# Nanobody substitutions at the surface of Psb28

The target is the photosystem II reaction center protein Psb28 from Synechococcus sp.

Target sequence: MASIEFSPGIQEVPTQVRVLKSKTGNRGSAIFRFEDLKSDTQNILGMRMIDEEGELTTRNIRAKFLNGEFKALEVTYDMETEAEWDRFLRFMERFSAANQMGMA

Starting nanobody sequence: EVQLLESGGGEVQPGGSLRLSCAASGSTSSTLSQSWYRQAPGKQREWVSTIGYSGSTYYAESVKGRFTISRDNAKNTLYLQMSSLRAEDTAVYYCARLDLSEDRNGNLKLYWGQGTLVTVKP

A model of the two together, with the target as the first chain:
Amino acid sequence: MASIEFSPGIQEVPTQVRVLKSKTGNRGSAIFRFEDLKSDTQNILGMRMIDEEGELTTRNIRAKFLNGEFKALEVTYDMETEAEWDRFLRFMERFSAANQMGMA
Amino acid sequence: EVQLLESGGGEVQPGGSLRLSCAASGSTSSTLSQSWYRQAPGKQREWVSTIGYSGSTYYAESVKGRFTISRDNAKNTLYLQMSSLRAEDTAVYYCARLDLSEDRNGNLKLYWGQGTLVTVKP
Repeated sequence: MASIEFSPGIQEVPTQVRVLKSKTGNRGSAIFRFEDLKSDTQNILGMRMIDEEGELTTRNIRAKFLNGEFKALEVTYDMETEAEWDRFLRFMERFSAANQMGMA
Repeated sequence: EVQLLESGGGEVQPGGSLRLSCAASGSTSSTLSQSWYRQAPGKQREWVSTIGYSGSTYYAESVKGRFTISRDNAKNTLYLQMSSLRAEDTAVYYCARLDLSEDRNGNLKLYWGQGTLVTVKP
């Protein structure tokens, strides 16, 4: 089953995922937004995207605040090659299927 | 709005072959990946195969060498050629498609078909 974790064993679901891909190359990014975290934000070292083919990881994590209050984590996963995109997209599809994201 | 419709399912004997089709209607210029999944009675839906944006193909270990995913972009149709079918391949087969959102803000949208039944009988 596909999952996202900041802390081992604690599954998270983003409130939004956006994808920015170059038209003329393979460079791009996926940007995840998490507004309601289950994980303790103290000790977050990275995000793991886990499925039947293994793990994808990123440490590009930014906390977002409004008026001194925590609002969200934004996580960026950068990609530079066609193979990285294909692997990421297989994860996203499986994750979306498991969490019923995008189903009418 | 994208709609997906599977066809080509049916009954077949062990060792036989079937070709599944998934016709898409609506805009397809934003498609990122296209896949087949299956769900056997009493089991969770499982991934079978994916064809990526560039045409690279990927398969679950249980179907490698027996199934071939392909597409015809001009006909807006995804295919799964199944060969050397076994009893454990009996399932409802679903096509899925991952697109960028029509509003062009980078959001992803996953579409599913309604499924086509494949039965491998002794």

All structures and binding outcomes here are computed predictions, not experimental measurements.

## Mutant 1: S54N and L100I

In the starting nanobody, the first incumbent, S54 of CDR2 hydrogen-bonds to target E82, and L100 of CDR3 grazes target V19. The predicted effect of S54N and L100I on binding is detrimental. The mutant cannot be placed reliably on the target, so the cause is unclear, and neither substitution is kept.

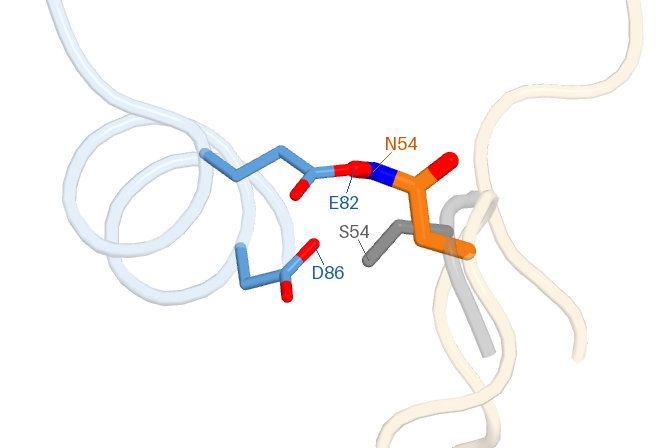
S54N beside target E82 and D86, with the old side chain in gray, the new one in orange and target residues in blue. Here and below, any dashes link polar atoms that lie close in one sampled model; only those that persist from model to model count as bonds in the text.

## Mutant 2: A96E and G106Q

In CDR3, A96 brushes target E93, and G106 shares a backbone hydrogen bond with target V19. Here is the call for A96E with G106Q: predicted binding is sharply down. No dependable complex emerges, though repulsion between the new glutamate and target E93 is plausible. The incumbent stays.

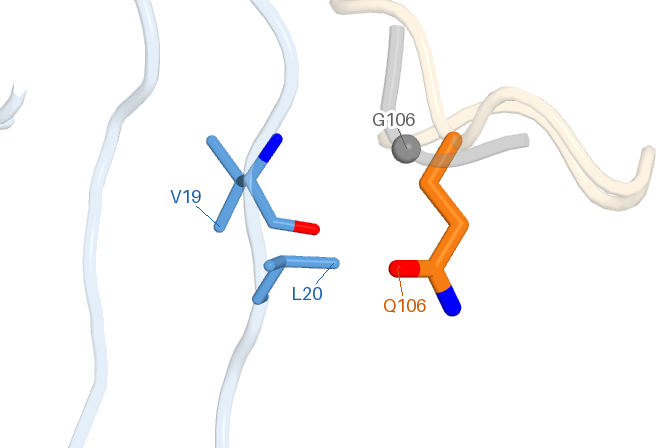
G106Q beside target V19 and L20.

## Mutant 3: N107E and L110F

N107 of CDR3 hydrogen-bonds to target Q16, while L110 rests on target helix residues S96 and A97. N107E with L110F is likely a large improvement. E107 lies against target Q16, and F110 covers target M92, S96 and M101. Framework Y37 also gains a hydrogen bond to the backbone of target R94. The aromatic ring probably suits the methionine-lined surface, although its contribution is not isolated. This mutant becomes the incumbent.

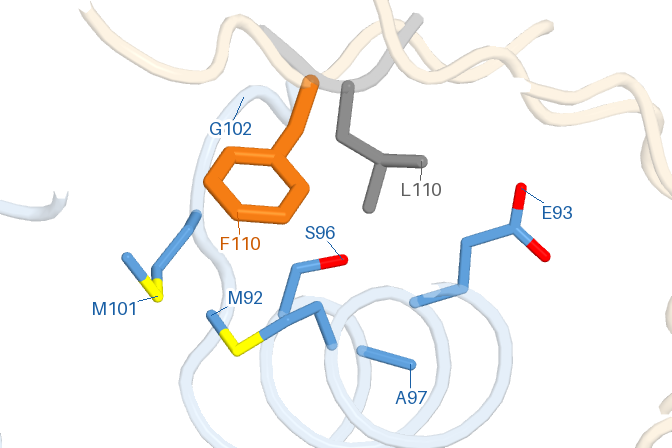
L110F among target M92, S96, A97 and M101.

## Mutant 4: S33Q, N105G and K109I

S33 of CDR1 hydrogen-bonds to target E93. In CDR3, N105 leans on target L20, and K109 has no lasting contact. Together, S33Q, N105G and K109I are a gain for predicted binding. Q33 keeps the bond to target E93 and also reaches target L89, packing against it and bonding to its backbone. G105 and I109 make little or no contact, so glutamine's reach is a plausible explanation. All three carry forward.

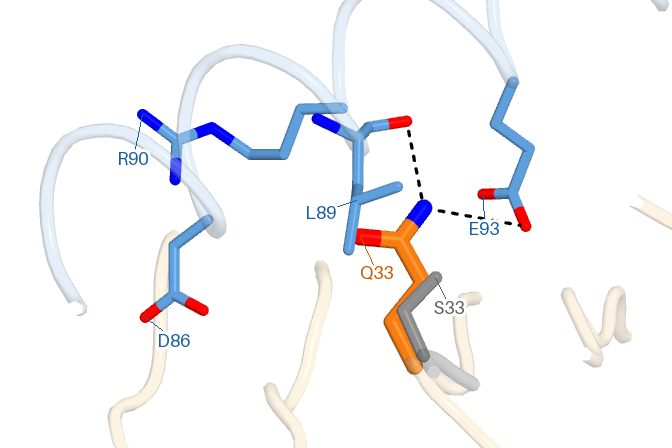
S33Q beside target L89, R90 and E93.

## Mutant 5: Q33Y, T50E and F110Q

Q33 bridges target L89 and E93, T50 of CDR2 touches target R90, and F110 covers the patch around target M92 and M101. Predicted consequence of Q33Y, T50E and F110Q: greatly weakened binding. E50 forms a salt bridge with target R90, but Y33 lacks glutamine's hydrogen bonds, Q110 leaves the methionines, and nanobody Y37 loses its hydrogen bonds. These losses apparently outweigh the new charge pair, and the incumbent stands.

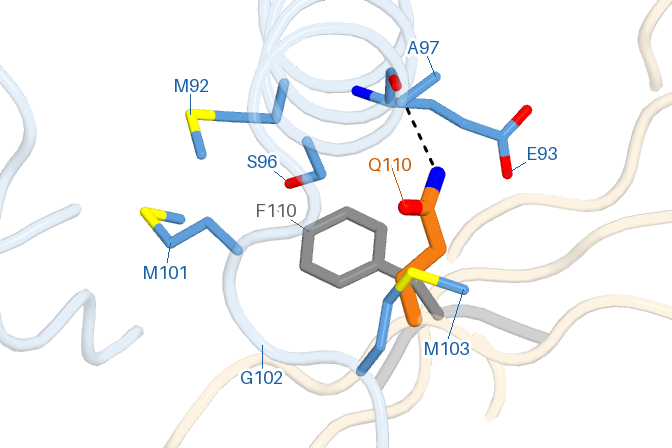
F110Q among target M92, E93, S96, M101 and G102.

## Mutant 6: Q33S and E107G

Q33 bonds to target L89 and E93, and E107 to target Q16. The modelled effect of Q33S and E107G on binding is strongly detrimental. Serine holds only target E93, while glycine gives up target Q16 and skims target V17 and R18. Both positions probably benefit from a polar side chain with some reach. The mutant is dropped.

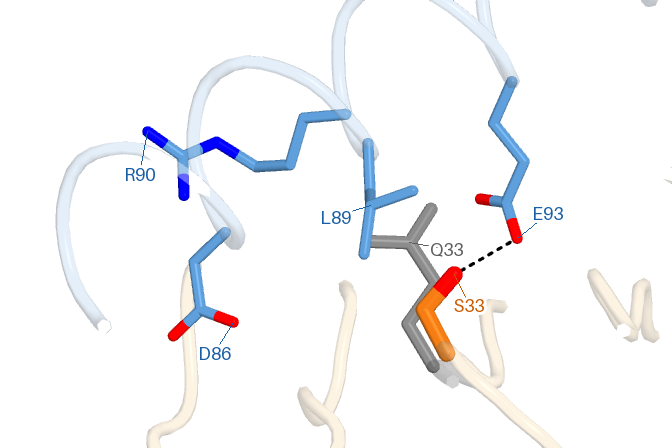
Q33S beside target L89, R90 and E93.

## Mutant 7: S56T and R104F

S56 of CDR2 grazes target D86, and R104 of CDR3 has no stable partner. The call for S56T with R104F: predicted binding is flat. T56 remains marginal, while F104 meets target K23 and shares a backbone hydrogen bond with target K21. These peripheral contacts seem to add little, and the incumbent is retained.

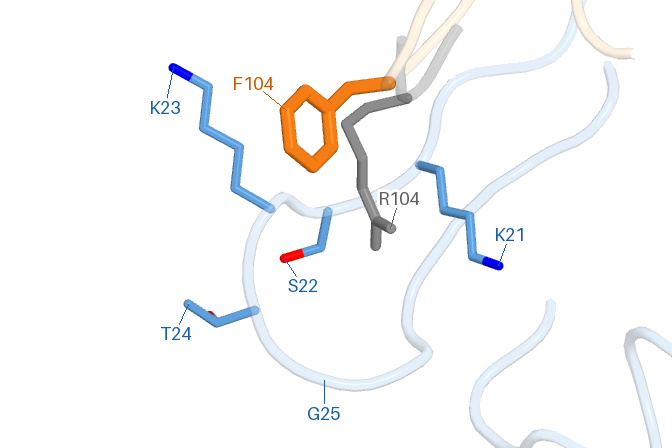
R104F beside target K21, S22 and K23.

## Mutant 8: A96L and F110E

A96 sits just within reach of target E93, which F110 contacts along with target M92 and M101. A96L with F110E is likely a major setback. The mutant's placement is uncertain, but a carboxylate should fit poorly between methionines and another glutamate, and leucine may crowd the site. Neither is kept.

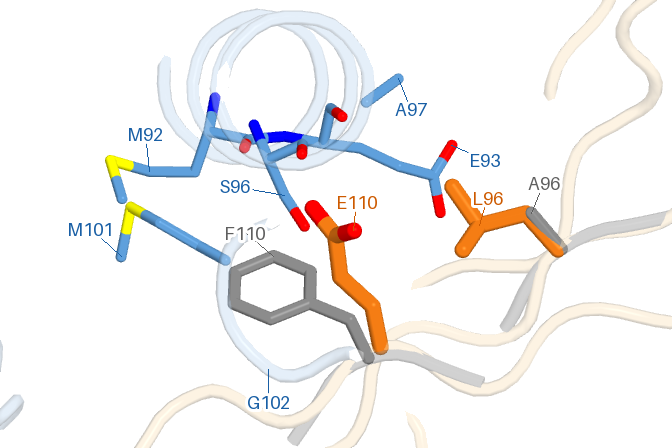
F110E and A96L, overlaid on the incumbent's pose, near target M92, E93 and M101.

## Mutant 9: G52S and L100I

G52 of CDR2 brushes target D86, and L100 now packs against target V19. G52S with L100I is a gain for computed binding. Their own contacts hardly change and do not explain the result. Nearby, nanobody L108 gains packing and a backbone hydrogen bond with target V17, so CDR3 may sit better along the target strand. Both enter the incumbent, although L100I was discarded with mutant 1: a losing pair does not condemn each member.

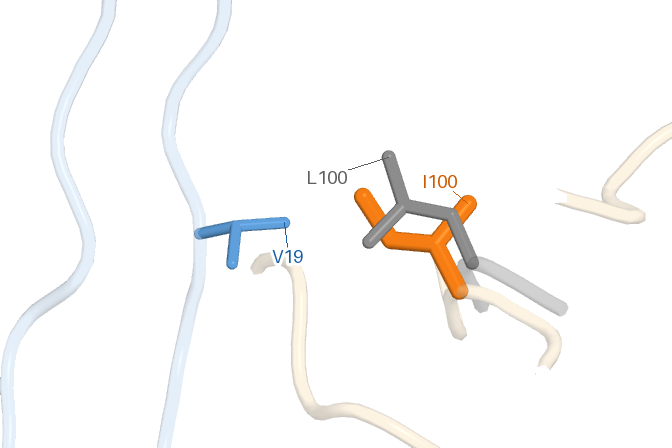
L100I beside target V19.

## Mutant 10: Y58E and I109T

Y58 of CDR2 hydrogen-bonds to target D86 and lies against target R90, while I109 skims target G102 and A104. Expected consequence of Y58E and I109T: weakened binding. E58 forms a salt bridge with target R90 but sits close to the acidic target D86, and nanobody Y37 and W47 lose contact with target R94. T109 has no steady partner. Neutral tyrosine may suit these mixed charges better, and the incumbent stays.

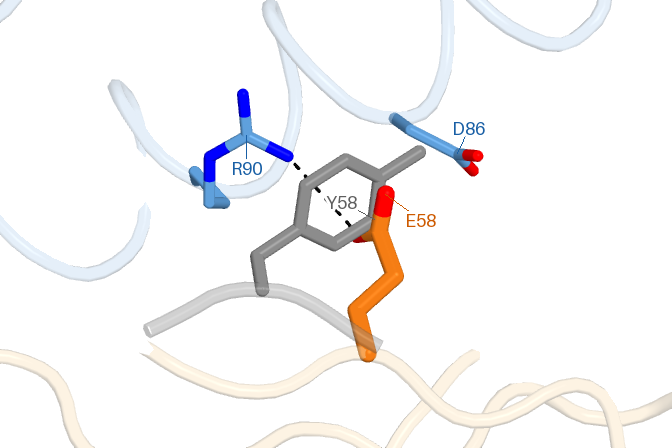
Y58E beside target D86 and R90.

## Mutant 11: Y58E and F110Y

Y58 spans target D86 and R90. F110 covers the methionine patch and shares backbone hydrogen bonds with target G102 and A104. The predicted effect of Y58E and F110Y on binding is severely detrimental. E58 retains only packing with target R90, and Y110 loses target M101, G102 and A104. The drop exceeds that of mutant 10, which also carries Y58E, suggesting that the added hydroxyl is poorly tolerated. Both are discarded.

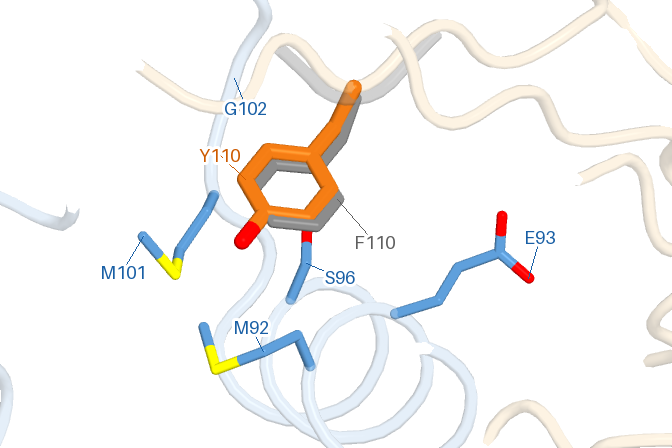
F110Y among target M92, E93, S96, M101 and G102.

## Mutant 12: Q33L and F110L

Q33 hydrogen-bonds to target L89 and E93, and F110 reaches target M92 and M101. The call for Q33L with F110L: modelled binding is far down. L33 packs but cannot make side-chain hydrogen bonds, while L110 keeps its backbone bonds but misses both methionines. Hydrophobicity alone seems insufficient, and the incumbent holds.

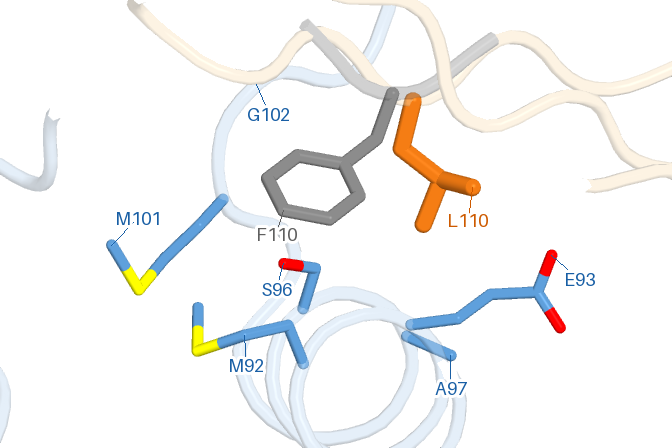
F110L among target M92, S96, A97 and M101.

## Mutant 13: S35N, G106E and F110Q

S35 of CDR1 hydrogen-bonds to target E93, G106 pairs with the backbone of target V19, and F110 occupies the methionine patch. The combination of S35N, G106E and F110Q is likely a severe setback. With no trustworthy complex, blame cannot be assigned, though losing the ring may contribute, as in mutant 5. None carries forward.

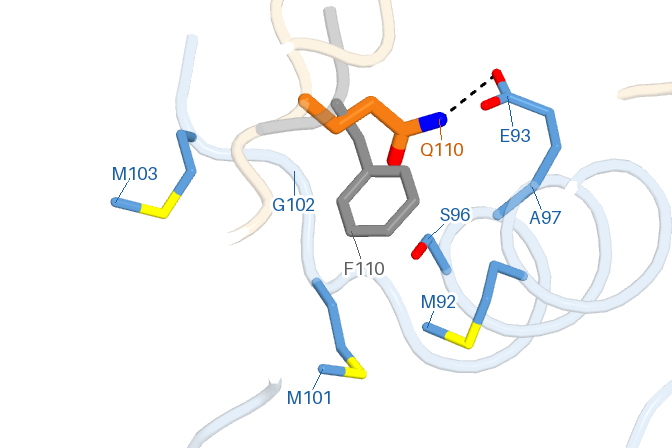
F110Q near target M92, E93, S96 and M101.

## Mutant 14: S52D and L98D

S52 lightly touches target D86, and L98 of CDR3 rests on target L89. S52D with L98D is a heavy loss for predicted binding. D52 lies near target E82 and D86, and D98 near target E93. The nanobody shifts, and its Q33 and Y37 lose their bonds to the target backbone. Charge repulsion is the probable cause, and the incumbent remains.

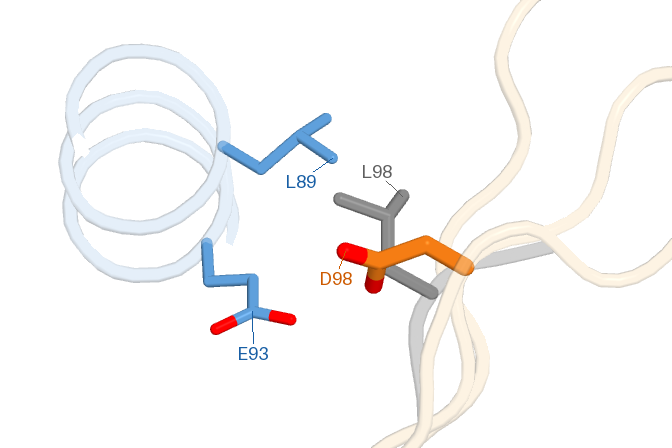
L98D beside target L89 and E93.

## Mutant 15: S35R, L108I and F110K

S35 bonds to target E93, L108 nestles among target V17, V19 and M92, and F110 also touches that methionine. Predicted consequence of S35R, L108I and F110K: much weaker binding. No reliable arrangement is found. Long cationic side chains may fit badly here despite the nearby target E93. The mutant is set aside.

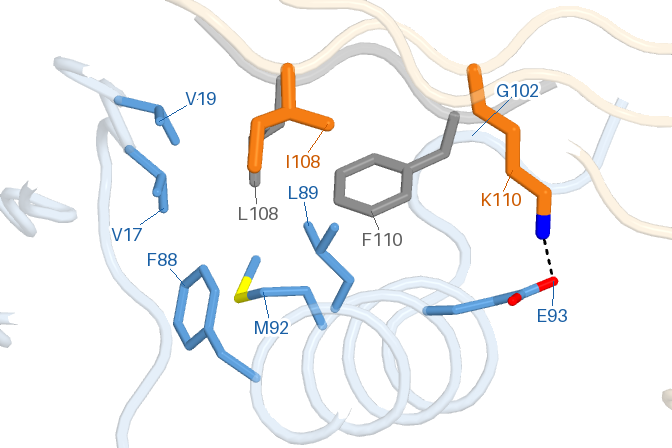
F110K and L108I near target V17, V19, M92 and E93.

## Mutant 16: Y58N and G106L

Y58 contacts target D86 and R90, and G106 bonds to the backbone of target V19. The computed effect of Y58N and G106L on binding is detrimental. L106 preserves the backbone bond, while N58 hydrogen-bonds to target R90 but loses target D86. That points tentatively to the missing tyrosine, though leucine could also strain the loop. The incumbent is unchanged.

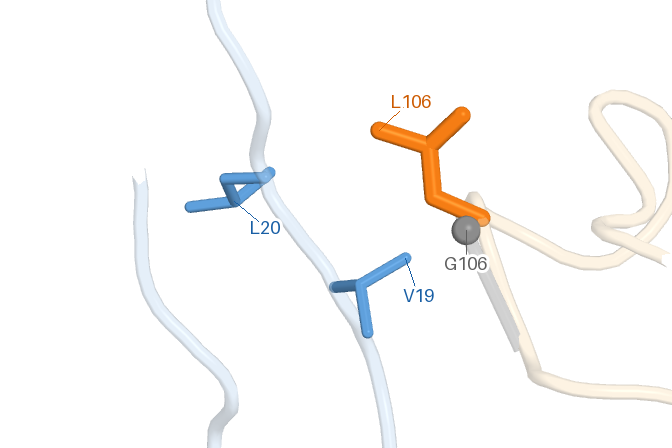
G106L beside target V19 and L20.

## Mutant 17: Y58R and L108V

Y58 lies across target D86 and R90, and L108 touches target V17, V19 and M92. The call for Y58R with L108V: predicted binding is steeply down. R58 forms a salt bridge with target E93 but approaches the positive target R90 and R94. The shorter V108 stays on the strand yet loses target M92. Repulsion and lost packing may both matter, and neither substitution is kept.

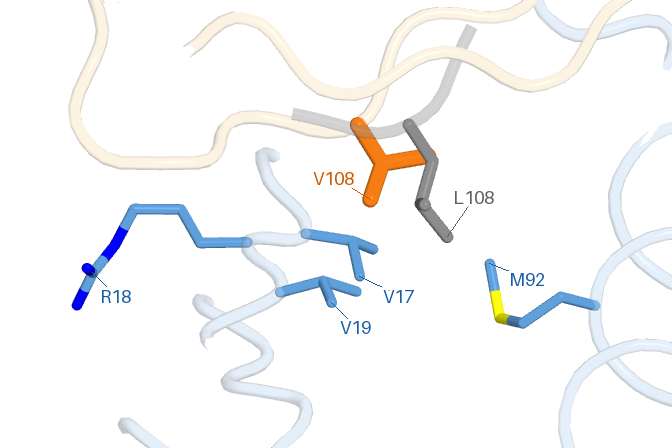
L108V among target V17, R18, V19 and M92.

## The best design

The best design is mutant 9, which carries S33Q, G52S, L100I, N105G, N107E, K109I and L110F. It is predicted to bind far better than the starting nanobody, with a confidently modelled interface.

Final sequence: EVQLLESGGGEVQPGGSLRLSCAASGSTSSTLQQSWYRQAPGKQREWVSTISYSGSTYYAESVKGRFTISRDNAKNTLYLQMSSLRAEDTAVYYCARLDISEDRGGELIFYWGQGTLVTVKP

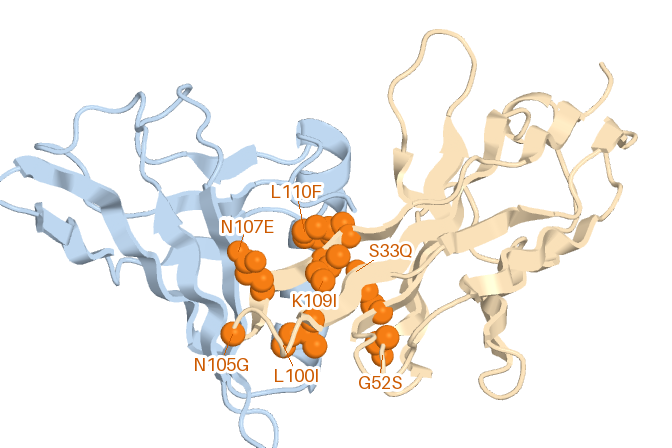
The final complex, with the target in pale blue, the nanobody in pale orange and side chains that differ from the start as orange spheres.

## What Psb28 wants from a binder

Along the target's helical face, the predictions favor neutral hydrogen-bonding side chains. Nanobody Q33, S35 and Y37 surround target E93, Y58 spans target D86 and R90, and S54 meets target E82. Hydrophobic packing supports them, with nanobody L32 and L98 on target L89, W47 on target R90 and R94, and W112 on target A97 and M103.

In CDR3, they favor backbone pairing of G106 and L108 with target V19 and V17, and a polar side chain at 107 that reaches target Q16. Leucine at 108 extends to target M92, and phenylalanine at 110 covers both target M92 and M101.

Because substitutions come in groups, preferences at single positions remain inferences. The predictions disfavor acidic residues at nanobody positions 52, 96 and 98, either charge at 58, larger residues at 35 and 106, and smaller or more polar replacements for F110. On this surface, a new salt bridge is not expected to repay lost packing and hydrogen bonds.